# Nanobody substitutions against a DUF4031 protein

The target was a DUF4031 domain-containing protein from Actinomycetes.

Target sequence: MTVYVDNARIPARVGRHATTWSHLFADTQDELHAFAARLGLRRSWFQDPVKIGKPFKARPGSRAAENWHYDVTESKRAQAVRLGAVEVSWRDAVAIINARYQAGQGAESEMEKQA

Starting nanobody, numbered sequentially: DVQLVESGGGLVQAGGSLRVSCAASGRTDILLRMGWFRQAPGKEREFVAAIDLDDGSTYYADSVKGRFTISRDSAKNTVYLQMNSLKPEDTAVYYCAALVWLSSFGPGFEHLYRYWGQGTQVTVSS

The predicted pose of the binder on its target:
């Protein structure tokens, strides 16, 4: 039940926003979408690697597919922290995503055995 | 945590070929895409090519399409850039780079790349 915001702070201009961009993600997509709505983010800004074409594309079930997120400006990042998002380094964000991927691989393997 | 080491640079005549390599070591399991950037004297660093490590999809700058080929050896965590039909304009320091988070900013957006090698010089003589 945790929403995270990293410190990637990628400098870029997206639309009229010329700022740094960080990643907002969560333990589940439902939590992420609910939290993003509180920040005033549009659902269409959601980055889902399996649904977006190149160069963002990822195969379903791959590690890259676990990188679903919203991109947030510095202003929205600060607001996310005030609303309770946990600040993490970009290295820790990668570790969290990788651990979730690894946990899913174990669960999937057990389901296949029981099928 | 991740180290990238380039090799294979050198001097070559225009029209010739050269292959540069990038070996990744350390926590390579977190890498999603590897690529090449280059920087000529007095110019900004520019994207050359990239490859996705999960499915092998490739991306190229327009200036190198049809001449350069990026490939990988997943068993060795190594990425190659085969450079054919080389031109004096290809003279640059070639940098290997890797990213750990896919993003909508595109495969050539250098600020996405968290790990960088030291660079290898490629010189193309007339």
């Amino acid at each position: 039940m945790t929403v995270y915001v990293d410190n990637a702070r990628i400098p870029a201009r997206v639309g009229r926003h010329a700022t740094t961009w960080s990643h907002l993600f969560a333990d589940t997509q439902d939590e992420l979408h609910a939290f993003a709505a509180r920040l005033g983010l549009r659902r269409s800004w959601f980055q889902d690697p399996v649904k977006i074409g190149k160069p963002f594309k990822a195969r379903p079930g791959s590690r890259a597919a676990e990188n679903w997120h919203y991109d947030v400006t510095e202003s929205k990042r600060a607001q996310a922290v005030r609303l309770g998002a946990v600040e993490v380094s970009w290295r820790d964000a990668v570790a969290i995503i990788n651990a979730r991927y690894q946990a899913g691989q174990g669960a999937e393997s057990e389901m296949e055995k029981q099928a | 945590d991740v180290q990238l080491v380039e090799s294979g640079g050198g001097l070559v005549q225009a029209g010739g070929s050269l292959r540069v390599s990038c070996a990744a070591s350390g926590r390579t399991d977190i890498l999603l895409r590897m690529g090449w950037f280059r920087q000529a004297p007095g110019k900004e660093r520019e994207f050359v090519a990239a490859i996705d490590l999960d499915d092998g999809s490739t991306y190229y700058a327009d200036s190198v399409k049809g001449r350069f080929t990026i490939s990988r050896d997943s068993a060795k965590n190594t990425v190659y850039l085969q450079m054919n039909s080389l031109k004096p304009e290809d003279t640059a320091v070639y940098y290997c780079a890797a990213l750990v988070w896919l993003s909508s900013f595109g495969p050539g957006f250098e600020h996405l790349y968290r790990y960088w090698g030291q660079g290898t010089q490629v010189t193309v003589s007339s």

All structures and binding changes here were computational predictions, not measurements.

## CDR2 and CDR3 along the target's strands and loops

The first mutant was Asp52Asn + Phe109Asn + His111Gly. Asp52, in CDR2, had no steady contact; in CDR3, Phe109 lay against target Ile10 and Ala12, and His111 against target Pro11. Applied to the starting design, the set favored predicted binding and became the running best. Asn109 hydrogen-bonded to the backbone of target Pro11, while Asn52 and Gly111 only grazed the target. Binder Phe105 also reached target Asp71. An exposed strand backbone may suit a polar partner, but no substitution could be credited alone.

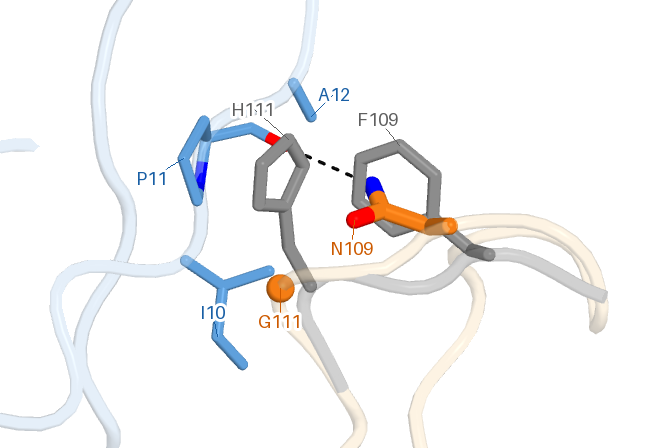
Phe109Asn and His111Gly beside target Ile10, Pro11 and Ala12, with old side chains gray, new ones orange and target residues blue. Dashes in these pictures mark polar contacts in a single prediction; the description keeps to bonds found in a majority of the models.

Leu102Thr changed a CDR3 residue that rested on target Ala64. The model indicated that it left the interaction about the same, so the running best stood. Thr102 merely brushed target Asn67 and His69, suggesting that the leucine's contact had contributed little.

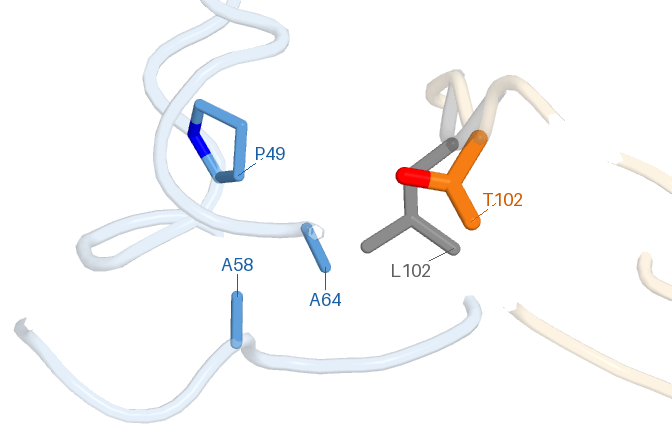
Leu102Thr with target Pro49, Ala58 and Ala64.

Next came Asp55Glu + Tyr59Gly + Phe105Tyr. In CDR2, Asp55 and Tyr59 both skimmed target Phe56, and Asp55 also Lys57; Phe105 sat against target Ile10, Ala12, Trp21 and Asp71. Predicted binding deteriorated sharply versus the running best, and the mutant was dropped. Glu55 formed a salt bridge with target Arg59, and the binder gained backbone hydrogen bonds with target Arg63. However, Tyr105 lost target Ile10 and Ala12, and binder Asn109, Arg114 and Tyr115 lost contacts too. CDR3's weakened hold may have outweighed the gains.

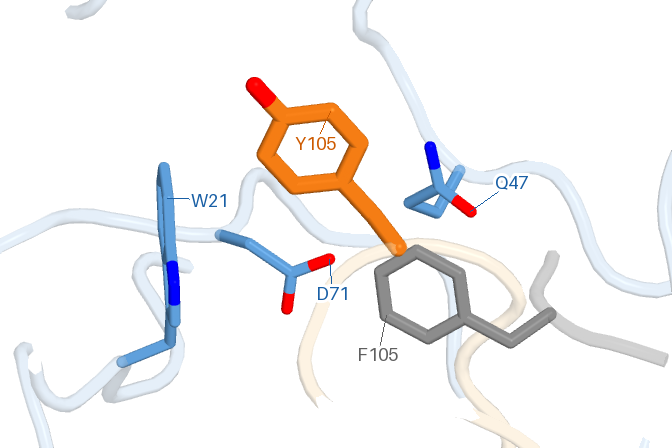
Phe105Tyr with target Trp21, Gln47 and Asp71, the old binder laid onto the new pose.

Leu102Tyr again replaced the leucine resting on target Ala64. Applied to the running best, it favored computed binding and was carried forward. Tyr102 nestled among target Pro49, Ile52, Pro55, Phe56 and Asn67. It hydrogen-bonded to the backbone of target Lys54 and Phe56, and through its own backbone to target Asn67. The ring probably filled loop space that leucine and threonine left empty, with the hydroxyl reaching backbone partners.

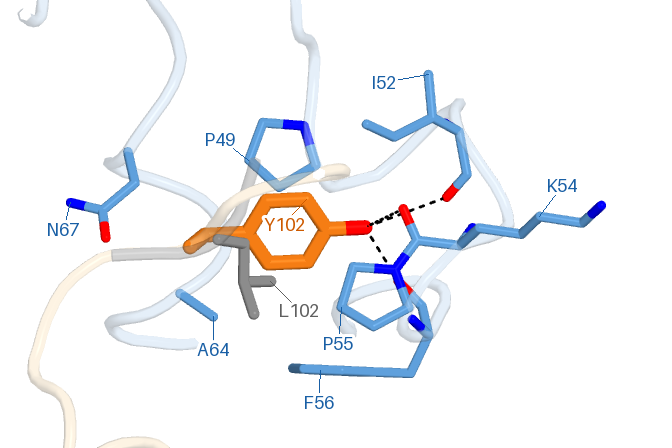
Leu102Tyr among target Pro49, Ile52, Lys54, Pro55, Phe56, Ala64 and Asn67.

## The target's helices and neighboring contacts

In Asp29Phe + Ile30Ser + Leu53Trp, the original CDR1 residue Asp29 had grazed target Arg63 and Asn98, Ile30 had leaned on target Val94, and Leu53 in CDR2 had no steady partner. The set was predicted to weaken the interaction and was not kept. Phe29 lay against target Asn98 and Tyr101, and Ser30 hydrogen-bonded to that asparagine. Trp53 found no steady contact, while binder Trp101 lost its hydrogen bond to target His69. The added bulk may have disturbed neighboring loops.

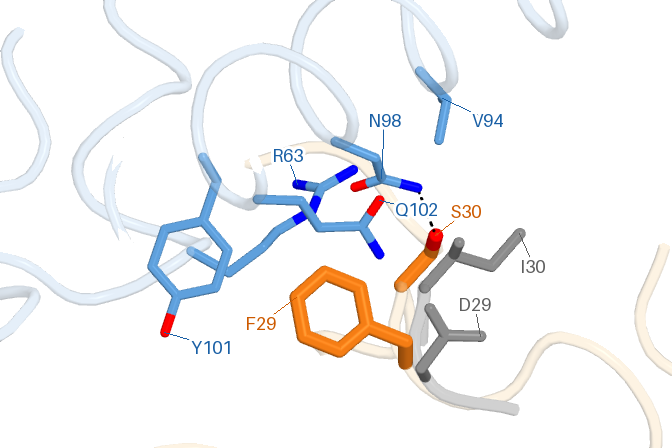
Asp29Phe and Ile30Ser with target Arg63, Val94, Asn98, Tyr101 and Gln102.

Val100Thr altered a CDR3 residue touching target Trp90 and Val94. Modelled binding held roughly steady, and the running best was unchanged. Thr100 retained only Val94, while binder Arg33 lost target Pro55 and binder Phe105 lost target Asp71. Threonine's valine-like shape probably made it tolerable.

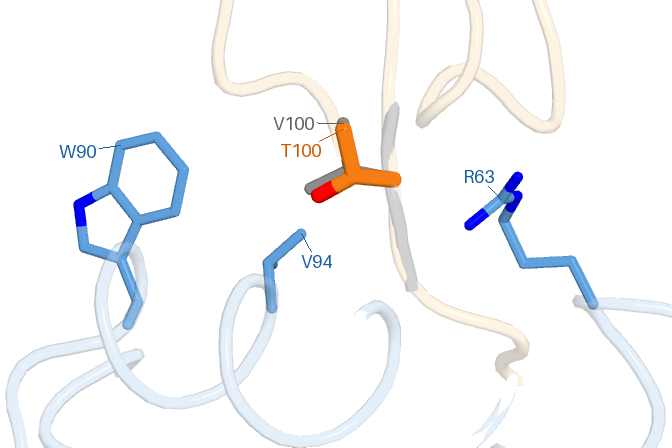
Val100Thr with target Arg63, Trp90 and Val94.

Leu32Phe + Asp54Glu + Tyr115Asp spanned the CDRs. Leu32 had contacted target Arg63 and Ala64; Asp54 had touched target Phe56 and salt-bridged to target Arg59; Tyr115 had rested on target Trp90 and hydrogen-bonded to target Arg91. Applied to the running best, the set strongly disfavored predicted binding and was discarded. Phe32 additionally reached target Asn67, Glu54 exchanged its salt bridge for a hydrogen bond to target Ser62, and Asp115 paired with Arg91 but left Trp90. Binder Trp101 and Tyr102 lost interactions with Asn67, and Trp101 its bond to target His69. Crowding by Phe32 and the missing ring at 115 were both plausible causes.

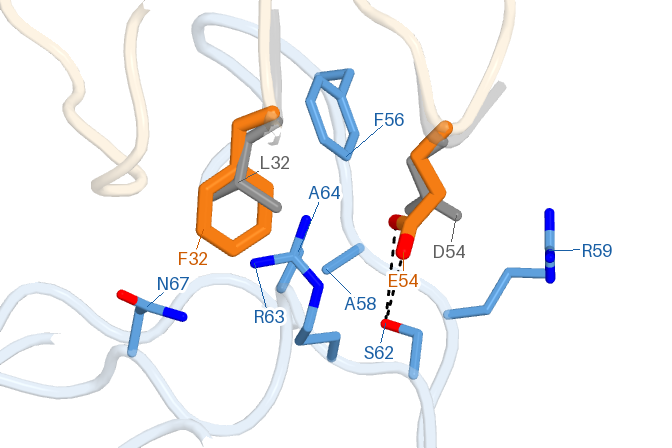
Asp54Glu and Leu32Phe with target Phe56, Arg59, Ser62, Arg63, Ala64 and Asn67.

Ile30Ser + Ser104Gly + Asn109Phe replaced residues that respectively touched target Val94, hydrogen-bonded to target Gln47, and hydrogen-bonded to the target Pro11 backbone. The prediction was a much weaker interaction, and the running best stayed. Ser30 and Gly104 made only faint contact, and Phe109 returned to target Ile10 and Ala12. Binder Tyr102 gained target Ala64 but lost Pro49. Nonpolar contact apparently did not repay the missing hydrogen bonds, and glycine may have loosened CDR3.

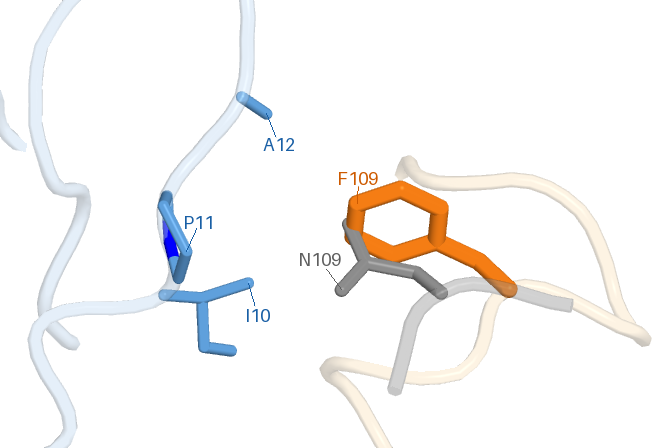
Asn109Phe with target Ile10, Pro11 and Ala12.

Arg27Leu + Asp29Phe + Ile30Ser lay entirely in CDR1. Arg27 and Asp29 had brushed target Asn98, Asp29 also Arg63, and Ile30 had met target Val94. Predicted binding improved, making this the running best. Phe29 spread across target Asn98, Tyr101 and Gln102, while Leu27 and Ser30 touched only lightly. Binder Tyr102 gained target Lys54, although some contacts with target Pro55 and Trp90 disappeared. The ring plausibly suited this helix face, but the same substitutions at 29 and 30 had fared worse alongside Leu53Trp. The difference therefore lay in adding Arg27Leu, leaving out Leu53Trp, or both.

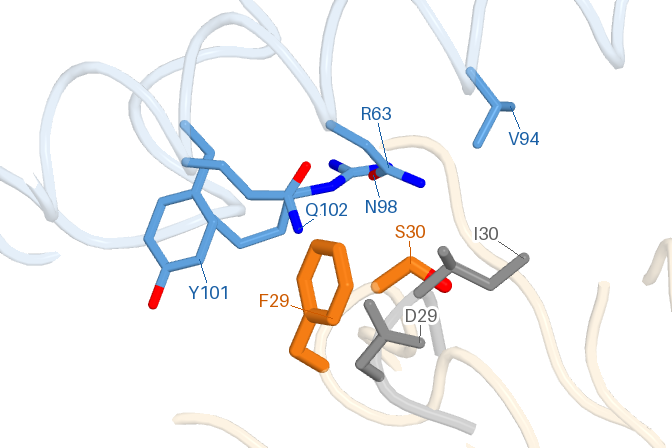
Asp29Phe and Ile30Ser beside target Arg63, Val94, Asn98, Tyr101 and Gln102.

## CDR3 and the rim of the interface

Ser103Lys changed a CDR3 residue that grazed target Pro55. Applied to the running best, it heavily disfavored computed binding and was rejected. The model could not place the mutant reliably, so its contacts were unknown. A long, charged side chain may not have fitted between binder Tyr102 and Ser104.

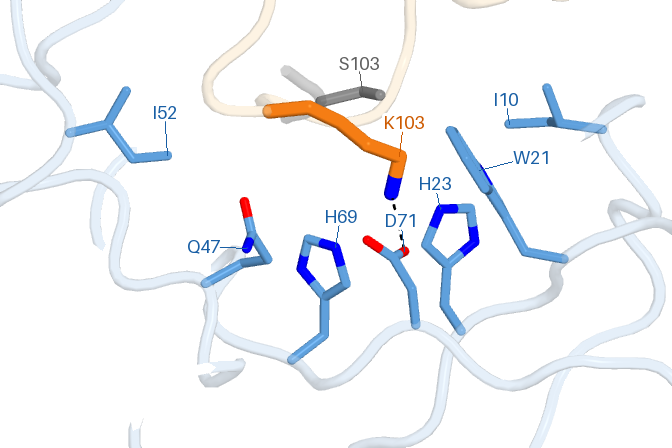
Ser103Lys with target Ile10, Trp21, His23, Gln47, Ile52, His69 and Asp71.

Leu27Phe replaced a CDR1 residue in faint contact with target Asn98. It weakened the modelled interaction, and leucine was retained. Phe27 had no steady partner, and binder Tyr102 lost target Lys54. An indirect effect on loop shape was possible, but the contacts offered little explanation.

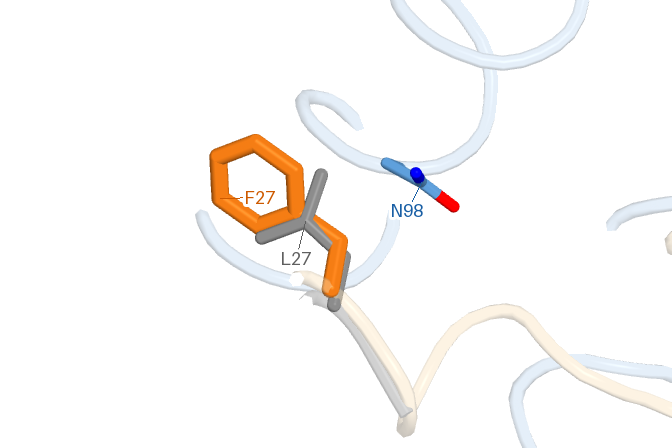
Leu27Phe with target Asn98.

Tyr115Phe removed the hydroxyl from the CDR3 ring resting on target Trp90. Predicted binding deteriorated versus the running best, so tyrosine stayed. Phe115 still lay against Trp90, and the contacts did not explain the loss. Tyr115 had hydrogen-bonded to target Arg91 in an earlier design, a tentative hint that the hydroxyl mattered.

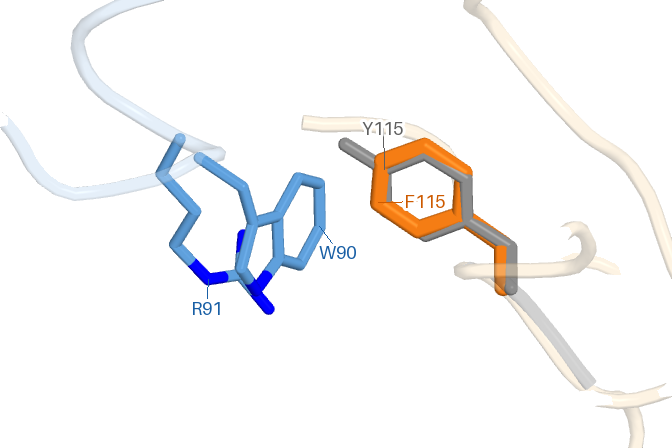
Tyr115Phe with target Trp90 and Arg91.

Tyr102Leu + Ser104Gly + Asn109Phe followed, all in CDR3. Tyr102 had engaged the target's Pro49–Phe56 loop and Asn67, Ser104 target Gln47 and Lys54, and Asn109 the target Pro11 backbone. Applied to the running best, the set strongly disfavored predicted binding and was dropped. Leu102 held only target Phe56, Gly104 made faint contact, and Phe109 lay on target Ile10 and Ala12. All these positions lost their hydrogen bonds, a likely cause. Ser104Gly and Asn109Phe again appeared together, so their costs could not be separated.

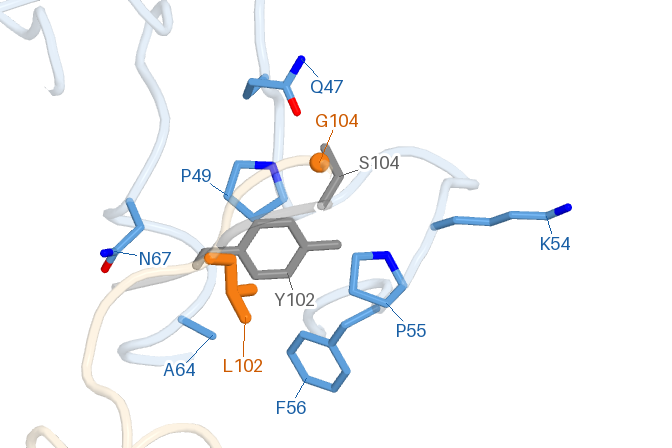
Tyr102Leu and Ser104Gly with target Gln47, Pro49, Lys54, Pro55, Phe56, Ala64 and Asn67.

Tyr59Arg changed a CDR2 residue that skimmed target Pro55. The model predicted a greatly weakened interaction, and the running best stood. The new arginine hydrogen-bonded to the Pro55 backbone, and binder Val100 regained target Trp90, so the contacts did not account for the result. Positive charge may have been unwelcome near a target loop carrying Lys54 and Lys57.

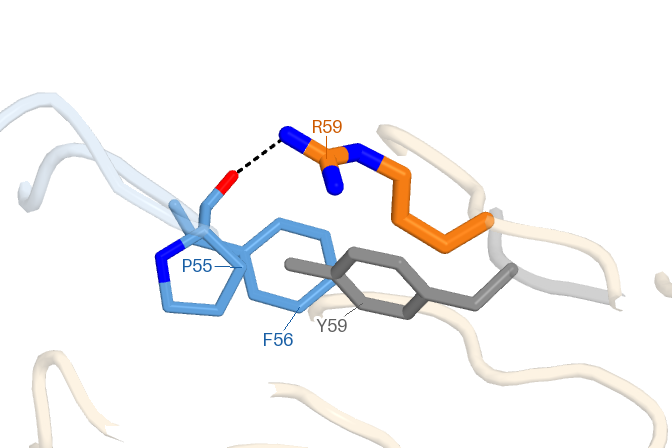
Tyr59Arg with target Pro55 and Phe56.

In Val100Pro + Tyr102Trp + Arg114His, the original Val100 had touched target Val94 and hydrogen-bonded through its backbone to target Arg63. Tyr102 had engaged the target's Pro49–Phe56 loop and Asn67, and Arg114 had met target Trp90 and hydrogen-bonded to the target Ala8 backbone. Computed binding fell steeply versus the running best, and the mutant was discarded. No trustworthy arrangement of the complex emerged. Proline could have distorted CDR3, tryptophan could have overfilled the site, or histidine could have been too short.

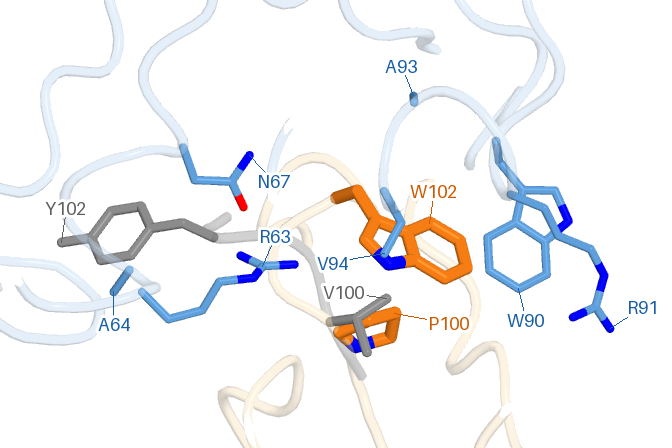
Tyr102Trp and Val100Pro with target Arg63, Ala64, Asn67, Trp90 and Val94, the mutant laid onto the earlier design's pose.

## The resulting design

The overall best carried Arg27Leu + Asp29Phe + Ile30Ser + Asp52Asn + Leu102Tyr + Phe109Asn + His111Gly. It was predicted to bind far better than the start, with a confidently modelled interface.

Final sequence: DVQLVESGGGLVQAGGSLRVSCAASGLTFSLLRMGWFRQAPGKEREFVAAINLDDGSTYYADSVKGRFTISRDSAKNTVYLQMNSLKPEDTAVYYCAALVWYSSFGPGNEGLYRYWGQGTQVTVSS

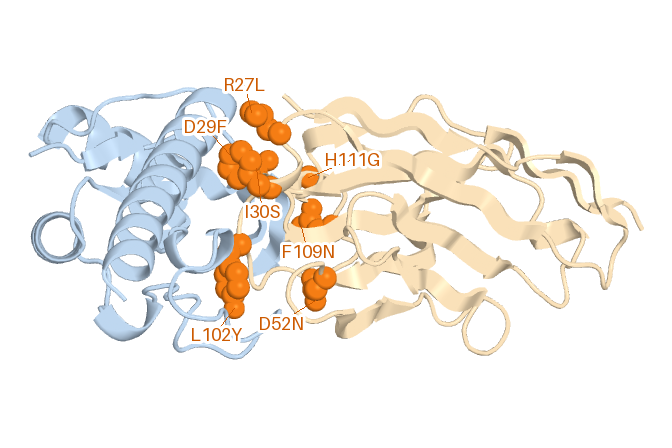
The whole final complex, with the target pale blue, the binder pale orange and side chains that differ from the start as orange spheres.

## What the predictions favored

The predictions favored an interface carried by CDR3. Binder Trp101, never varied, sat among target His23, Phe25, Asn67, His69, Ala93, Val94 and Ile97, hydrogen-bonding to the histidines. Tyrosine at binder 102 was the clearest single gain, pairing an aromatic ring with hydrogen bonds to the target's loop backbone. Binder 100 accepted valine or threonine, and 115 preferred tyrosine beside target Trp90.

Evidence from combined substitutions supported keeping binder Phe105 on the target's hydrophobic strand surface, small polar Ser104 and Asn109 for hydrogen bonding, and long Arg114 reaching target Ala8. Binder Phe29 on the target helix was favored in the company of Leu27 and Ser30.

The predictions argued against lysine at binder 103, arginine at 59, and phenylalanine at 27 or 115. More tentatively, they disfavored extra bulk at 32 or 53, and Ser104Gly together with Asn109Phe. New salt bridges did not rescue predicted binding when CDR3 lost its established contacts.